The target is the NADPH-dependent F420 reductase of Streptomyces, possibly just one domain of it.

Target sequence: MKVVKAFNTTFAGLLTAGEGHGFPLDVLIAGDDSAAKDKIAQFVRSAAMRPLDVGPLRRARELEAMGFLHISLQQPLQLDWQSSIKILP

Starting binder sequence: MSSSKDLIKAALKAIAKRLQKALRKFAKKNGKSPEFIKKIDEQIENELEKANEEVDEFDFDEDDKEKVKAILPFLAAKLLDGVAQFLADQ

Predicted starting complex, target first:
Amino acid sequence: MKVVKAFNTTFAGLLTAGEGHGFPLDVLIAGDDSAAKDKIAQFVRSAAMRPLDVGPLRRARELEAMGFLHISLQQPLQLDWQSSIKILP
Amino acid sequence: MSSSKDLIKAALKAIAKRLQKALRKFAKKNGKSPEFIKKIDEQIENELEKANEEVDEFDFDEDDKEKVKAILPFLAAKLLDGVAQFLADQ
């Protein structure tokens, strides 16, 4: 498993725009190395997206599951790959 | 047969090119050396090559449109995480 996991919850179209639906996209970053996560967060912010540190690397399993769920919902919910996952405060 | 794979590969290449542009801009803004930029370019190309190999090895039914649509975001995420890992190691 990679040291960081960051992009399972973000669809490819979002990589080209940096945002969707008129707001910054969330990038959920899991990893055991704080310095590594900070470097990824700096890049994510530079791309006009919002980085969120979700904790240790073991959380990558949950991010992968979220990504699979998001993919599986595209057809039944007629989202046509235009949806994103965002944490709302 | 290869038209779905060719389309996926073209989309992956377009994503990699956008990532390269964004990372070069990020590197320039942060005063990174030309050698760092060269390493970024090389890493993106390596990750794209790996993603293309996975497309060639992926066993999917061309008639299952939802599986074909899902393959691109899955591989794009792996490509991005590969580049993210490289950045984390710098």

All structures and outcomes here come from computation and scoring of the interface, with no experimental measurement.

The first mutant is Ala88Glu, in the binder's third helix, where the alanine rests against the target's Ala36. It underperforms in silico, and the starting design remains the baseline. The glutamate cannot be placed with confidence, so one can only suspect that a long, charged side chain fits this spot poorly.

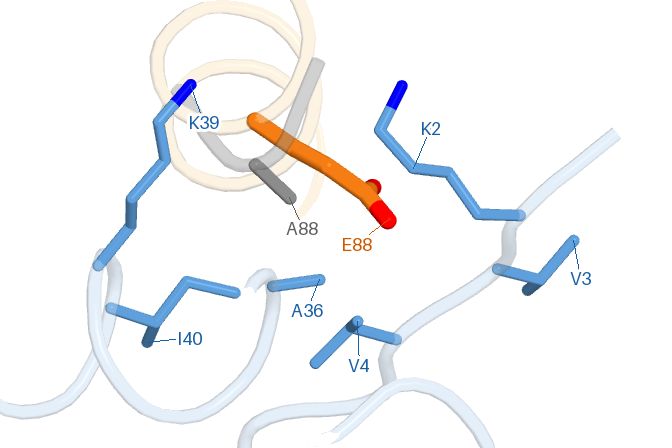
Ala88Glu near the target's Val4, Ala36, Lys39 and Ile40, with the old side chain gray, the new one orange and target residues blue. Each close-up shows one of several predicted models, with close polar atoms joined by dashes; only those that persist from model to model count as bonds in the text.

Ala22Leu enlarges a residue in the binder's first helix that lies against the target's Phe43. The mutant ranks better and becomes the baseline. Leucine keeps the same partner, probably burying more of the aromatic ring than a methyl group can.

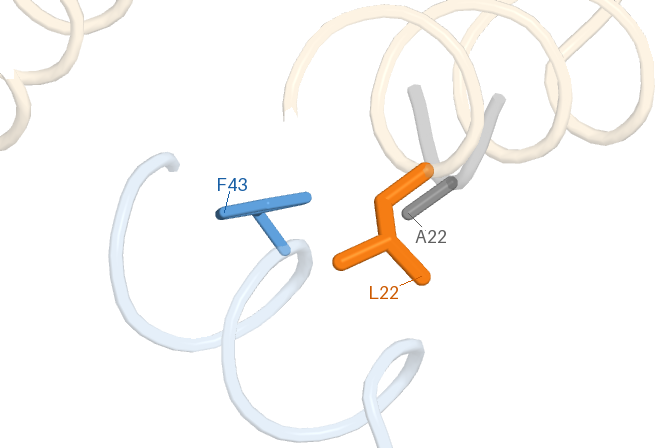
Ala22Leu beside the target's Phe43.

In the third helix, Pro73Asn replaces a proline that touches the target's Phe11 and Trp81. This mutant is superior by the score, and the swap is kept. Asparagine retains both contacts and hydrogen-bonds to the backbone of the target's Ala12. Nearby, the binder's Glu66 gains a hydrogen bond to the target's Trp81, and its Lys69 forms a salt bridge with the target's Asp80. Removing a proline may also let the helix settle more comfortably.

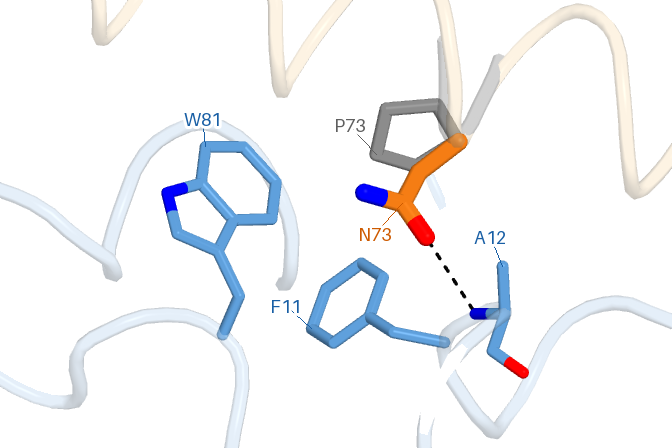
Pro73Asn with the target's Phe11, Ala12 and Trp81.

Lys69Leu changes that lysine, which lies against the target's Trp81 as well as pairing with Asp80. The mutant ranks worse and is dropped. Leucine still meets the tryptophan but cannot form the salt bridge, and the binder's Leu22 and Ala70 lose contact with the target's Ala47 and Trp81, respectively. Lysine's long, flexible chain and charged tip may together suit this site better.

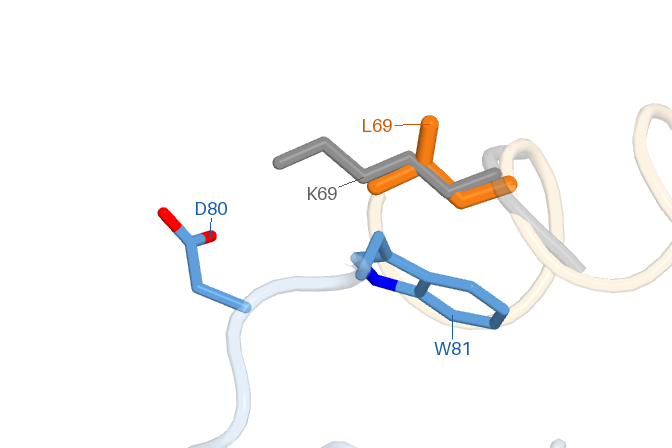
Lys69Leu next to the target's Asp80 and Trp81.

Asp81Phe alters a third-helix aspartate that touches the target's Lys5 and Phe7, forms a salt bridge with Lys5, and hydrogen-bonds to the backbone of Ala6 and Phe7. The result is inferior to the baseline. Phenylalanine lies along the same three residues but makes no polar bonds. The binder's Leu72 gains a contact, while its Leu19, Leu80 and Ala84 each lose one. The likely cost is covering target backbone groups without giving them a hydrogen-bonding partner.

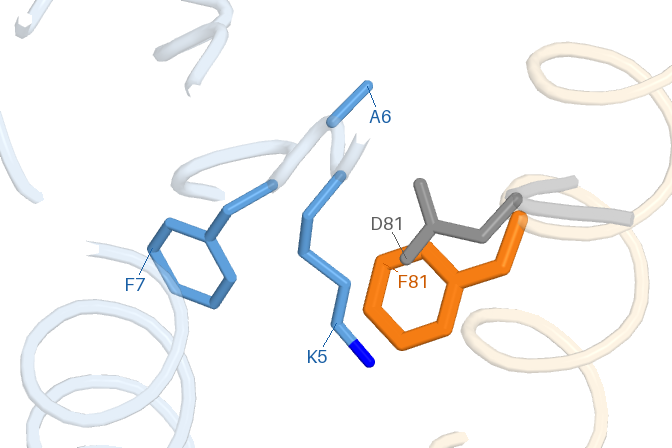
Asp81Phe with the target's Lys5, Ala6 and Phe7.

Two third-helix swaps come together in Lys69Val and Phe74Met. The lysine engages the target's Asp80 and Trp81, and the phenylalanine touches the target's Phe68. The pair underperforms in silico. Valine keeps only the tryptophan contact, methionine finds no stable partner, and the binder's Glu66 loses its hydrogen bond. Either swap could be responsible, though the result resembles that of Lys69Leu.

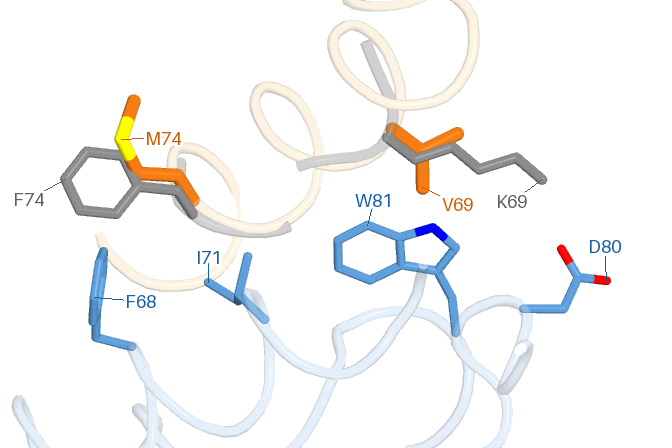
Lys69Val and Phe74Met with the target's Phe68, Ile71, Asp80 and Trp81.

The next mutant combines Asn73Leu with Ala88Val. The asparagine sits against the target's Phe11 and Trp81 and bonds to the Ala12 backbone, while the alanine now touches the target's Val4. It ranks worse. Leucine keeps the aromatic contacts but gives up the hydrogen bond. Valine reaches the target's Lys2, Val4, Ala36 and Ile40, with a backbone bond to Lys39, yet the binder's Ala84 and Leu87 lose their packing. Extra bulk at 88 may lift its neighbors away, although the missing bond at 73 could matter as much.

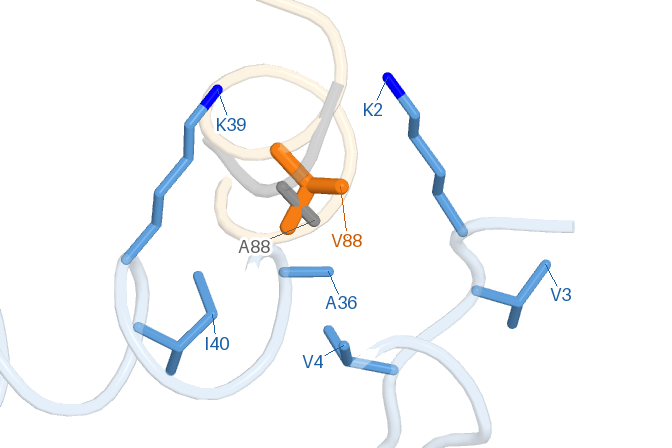
Ala88Val among the target's Lys2, Val4, Ala36, Lys39 and Ile40.

Phe26Tyr, Ala70Asp and Gln90Ile are tested together. The first-helix phenylalanine covers the target's Gln42, Phe43 and Ser46, the third-helix alanine meets the target's Trp81, and the terminal glutamine grazes its Lys39. By the score, this mutant is far inferior. Tyrosine loses Ser46, aspartate only brushes Ile71 and Trp81, and isoleucine stays marginal. Placing a charge beside those nonpolar side chains is a plausible cause, but no swap is isolated.

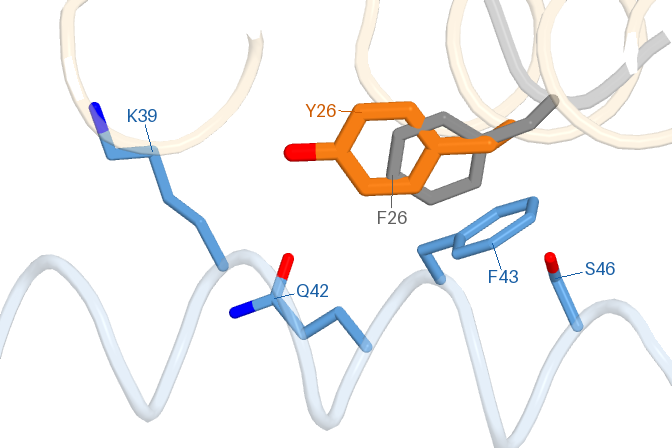
Phe26Tyr with the target's Lys39, Gln42, Phe43 and Ser46.

Phe26Pro changes the same phenylalanine alone, in its place over the target's Gln42, Phe43 and Ser46. It underperforms the baseline in silico. Proline reaches only Ser46, and the binder's Leu22 comes off the target's Phe43, with further shifts along the third helix. Losing the broad ring probably weakens this patch, and proline may also distort the first helix.

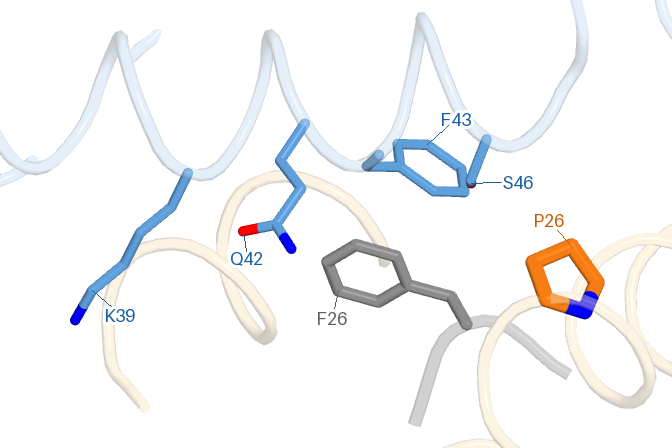
Phe26Pro near the target's Gln42, Phe43 and Ser46.

Asp81Gln and Asp89Asn each turn a third-helix acid into an amide. The aspartate at 81 pairs with the target's Lys5 and bonds to the backbone of Ala6 and Phe7, whereas the one at 89 has no lasting partner. This mutant ranks better, and both swaps enter the baseline. Glutamine gives up the salt bridge but still touches Lys5 and bonds to the backbone of Val4 and Ala6. Asparagine bonds to the backbone of the target's Lys2, and the binder's Gln85 gains contact with the target's Val3. Amides both donate and accept hydrogen bonds, which likely suits this exposed backbone, though the credit cannot be divided.

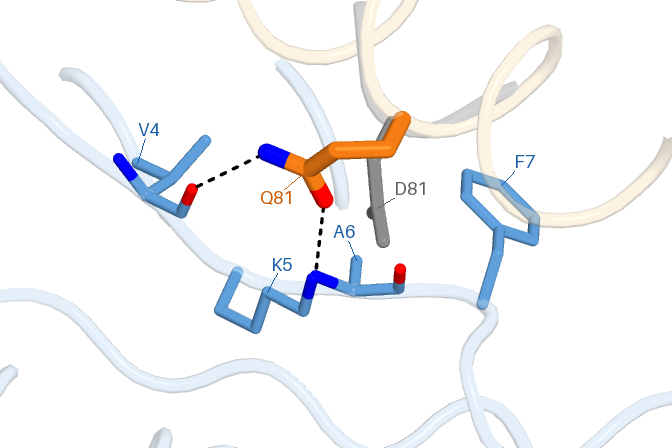
Asp81Gln along the target's Val4, Lys5, Ala6 and Phe7.

Arg18Asn is paired with Leu87Ser. The first-helix arginine touches the target's Thr16 and bonds to its backbone, and the third-helix leucine nestles against the target's Ile40 and Phe43. The mutant ranks far worse. Both shorter side chains make only glancing contact, and the binder's Leu22, Glu66 and Leu80 also lose packing. Stripping a leucine from a hydrophobic patch seems costly, but the lost reach at 18 may contribute.

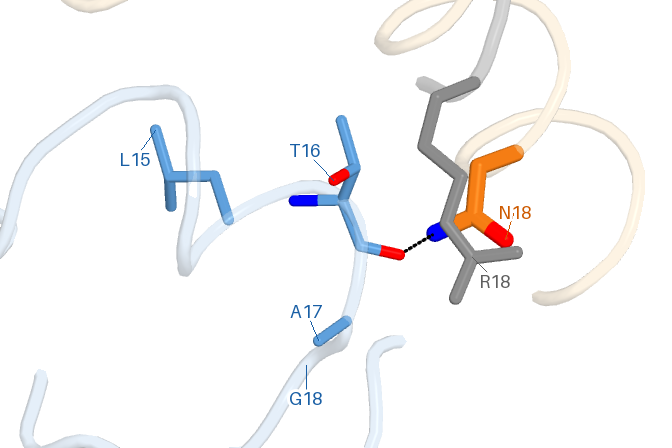
Arg18Asn near the target's Leu15, Thr16, Ala17 and Gly18.

Lys69Ala and Leu80Val shorten two third-helix residues: the lysine that meets the target's Asp80 and Trp81, and a leucine lying on the target's Phe7 and Leu15. The combination is inferior by the score. Alanine retains only Trp81, valine scarcely reaches Asn8 and Leu15, and the binder's Ala84 also leaves Phe7. Although the binder's Leu72 gains a contact, the smaller side chains probably leave the interface underfilled.

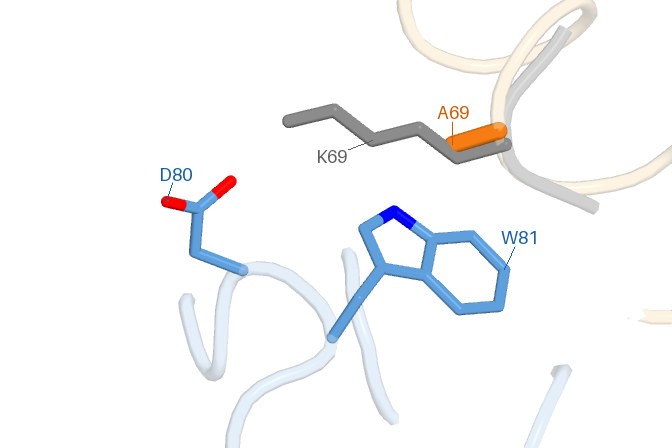
Lys69Ala beside the target's Asp80 and Trp81.

Glu66Phe replaces a third-helix glutamate that touches the target's Gln75 and bonds to its Trp81, while sitting near the like charge of its Asp80. The mutant ranks about level with the baseline and is not adopted. Phenylalanine rests on Gln75 and Trp81, but the hydrogen bond goes, as do the salt bridge from the binder's Lys69 and the tryptophan contact from its Ala70. New packing and relief of repulsion may roughly offset those losses.

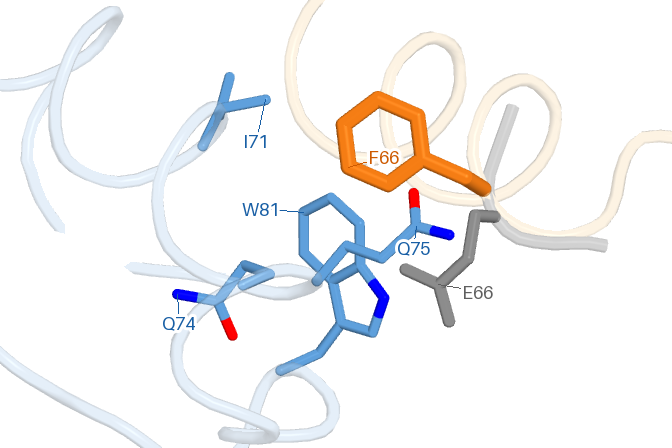
Glu66Phe with the target's Ile71, Gln74, Gln75 and Trp81.

Lys69Val returns, now with Ala70Arg. Both original residues touch the target's Trp81, and the lysine also pairs with its Asp80. In silico, the mutant underperforms by a wide margin. Valine stays on Trp81 without a salt bridge, and arginine lies against Ile71 and Trp81. The drop exceeds that of the earlier Lys69Val mutant, hinting that position 70 tolerates bulk or charge poorly, though the backgrounds differ.

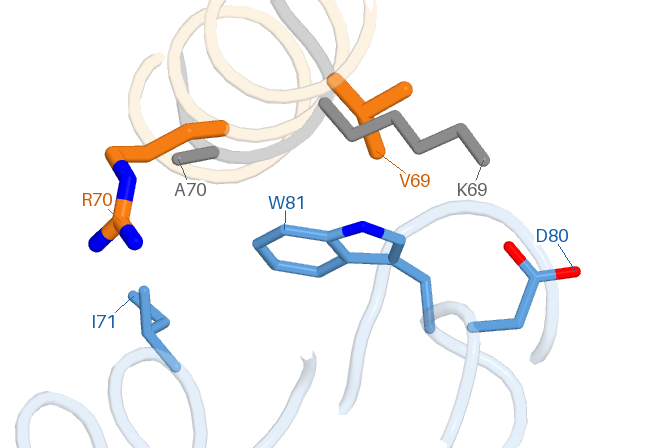
Ala70Arg and Lys69Val with the target's Ile71, Asp80 and Trp81.

Leu23Val and Gln85Pro affect different helices. The first-helix leucine meets the target's Phe43, while the third-helix glutamine touches the target's Val3 and bonds to the backbone of Lys2 and Val4. This mutant ranks worse. Valine keeps Phe43, but proline touches only the target's Met1, as the binder's Phe86 now does too. The lost hydrogen bonds and a proline within a helix are likely liabilities, although the valine's share is unknown.

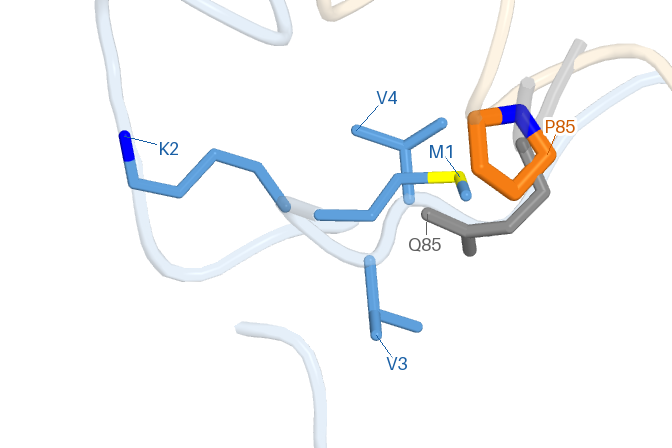
Gln85Pro beside the target's Met1, Lys2, Val3 and Val4.

Another mutant carries Ile15Met, Arg18Lys and Phe74Gly. In the first helix, the isoleucine touches the target's Ala12, and the arginine touches and bonds to its Thr16. The third-helix phenylalanine has no consistent partner in this baseline. The trio outperforms it in silico, and all three swaps are carried forward. Methionine reaches both Ala12 and Leu15, lysine stays on Thr16 without the hydrogen bond, and glycine just skims the target's Ile71. The binder's Leu72 and Ala76 gain contact with the target's Ala12, and its Leu80 with the target's Thr10, while its Lys69 loses the salt bridge. Closer seating of the third helix may explain the gain, which belongs to the swaps as a group.

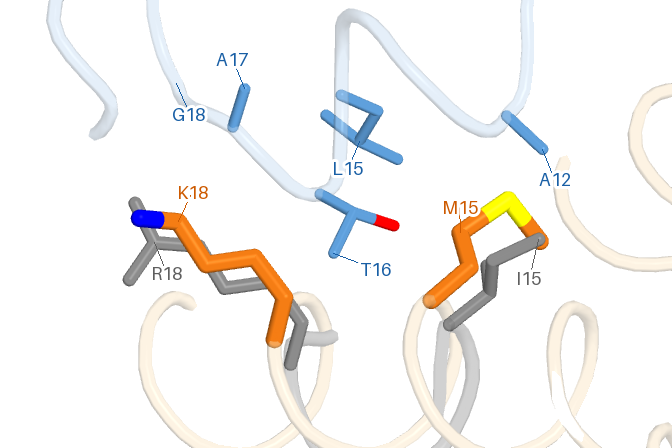
Ile15Met and Arg18Lys near the target's Ala12, Leu15 and Thr16.

Lys18Leu, Phe26Tyr and Gln85Met follow. The lysine touches the target's Thr16, and the phenylalanine its Gln42, Phe43 and Ser46. The glutamine lies on the target's Met1 and Val3 and bonds to the backbone of Lys2 and Val4. The score marks this mutant as inferior. Leucine adds Leu15 and tyrosine keeps all three partners, while methionine touches Met1, Val3 and Val4 without hydrogen bonding. The binder's Ala70, Leu72 and Ala76 lose contacts. As with proline, the missing bonds at 85 are a reasonable but unproven explanation.

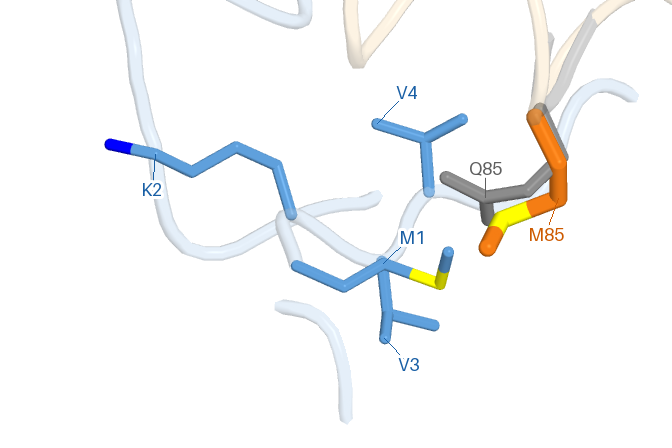
Gln85Met with the target's Met1, Lys2, Val3 and Val4.

Leu87Ile changes only the branching of the side chain that sits against the target's Ile40 and Phe43. It ranks worse, leaving the baseline unchanged. Isoleucine touches Lys39 and Ile40 but misses Phe43, and the binder's Leu80 loses the target's Thr10. Since serine also fails to pack against the ring, leucine's shape appears to matter along with its hydrophobicity.

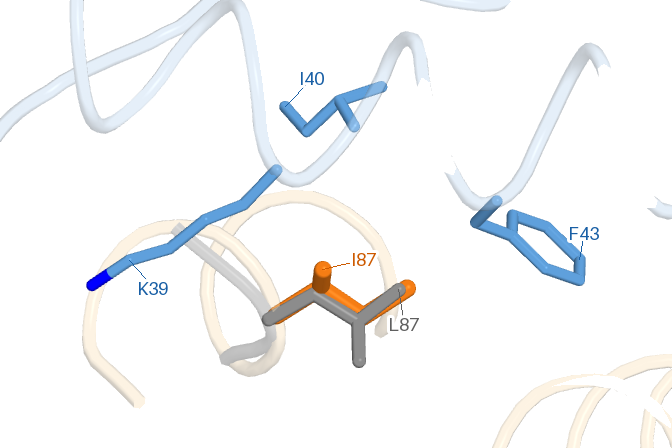
Leu87Ile with the target's Lys39, Ile40 and Phe43.

The best design overall carries Ile15Met, Arg18Lys, Ala22Leu, Pro73Asn, Phe74Gly, Asp81Gln and Asp89Asn. It ranks far better than the starting binder, and its interface is predicted with confidence.

Final binder sequence: MSSSKDLIKAALKAMAKKLQKLLRKFAKKNGKSPEFIKKIDEQIENELEKANEEVDEFDFDEDDKEKVKAILNGLAAKLLQGVAQFLANQ

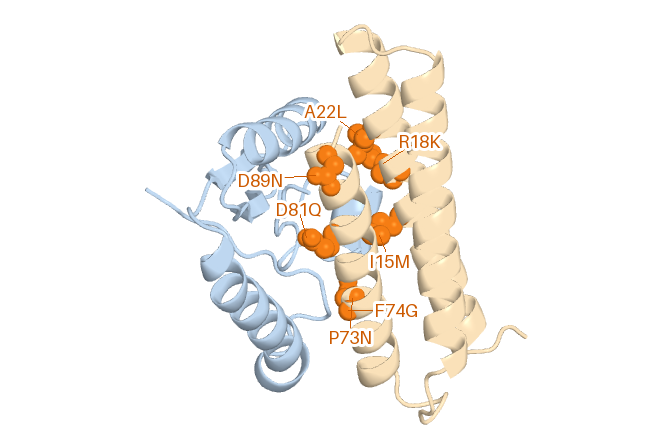
The final complex, with the target pale blue, the binder pale orange and side chains that differ from the start as orange spheres.

For this target, the predictions favor hydrophobic cover around its Phe43, supplied by binder leucines at 19, 22, 23 and 87 and phenylalanine at 26. Along the target's backbone from Lys2 to Ala6, they favor hydrogen-bonding amides: Gln81, Gln85 and Asn89 on the binder. A salt bridge to the target's Lys5 appears dispensable.

Around the target's Phe11, Ala12 and Trp81, the preferred binder has Asn73, which both packs and bonds to backbone, together with Lys69 and a small Ala70. Every mutant replacing that lysine ranks worse, yet the best design lacks its salt bridge, so that bond alone is unlikely to explain the preference. Glutamate and phenylalanine serve about equally at 66. The binder's Met15, Leu72, Ala76 and Leu80 add nonpolar contact across the target's Phe7, Thr10, Ala12 and Leu15.

The predictions argue against nonpolar replacements at binder positions 81 and 85, shorter or differently branched side chains at 80 and 87, larger or charged ones at 70 and 88, and proline in the contacting helices. The evidence is firmest for single swaps at 22, 26, 69, 73, 81, 87 and 88, while the other preferences rest mainly on combined swaps and modelled contacts.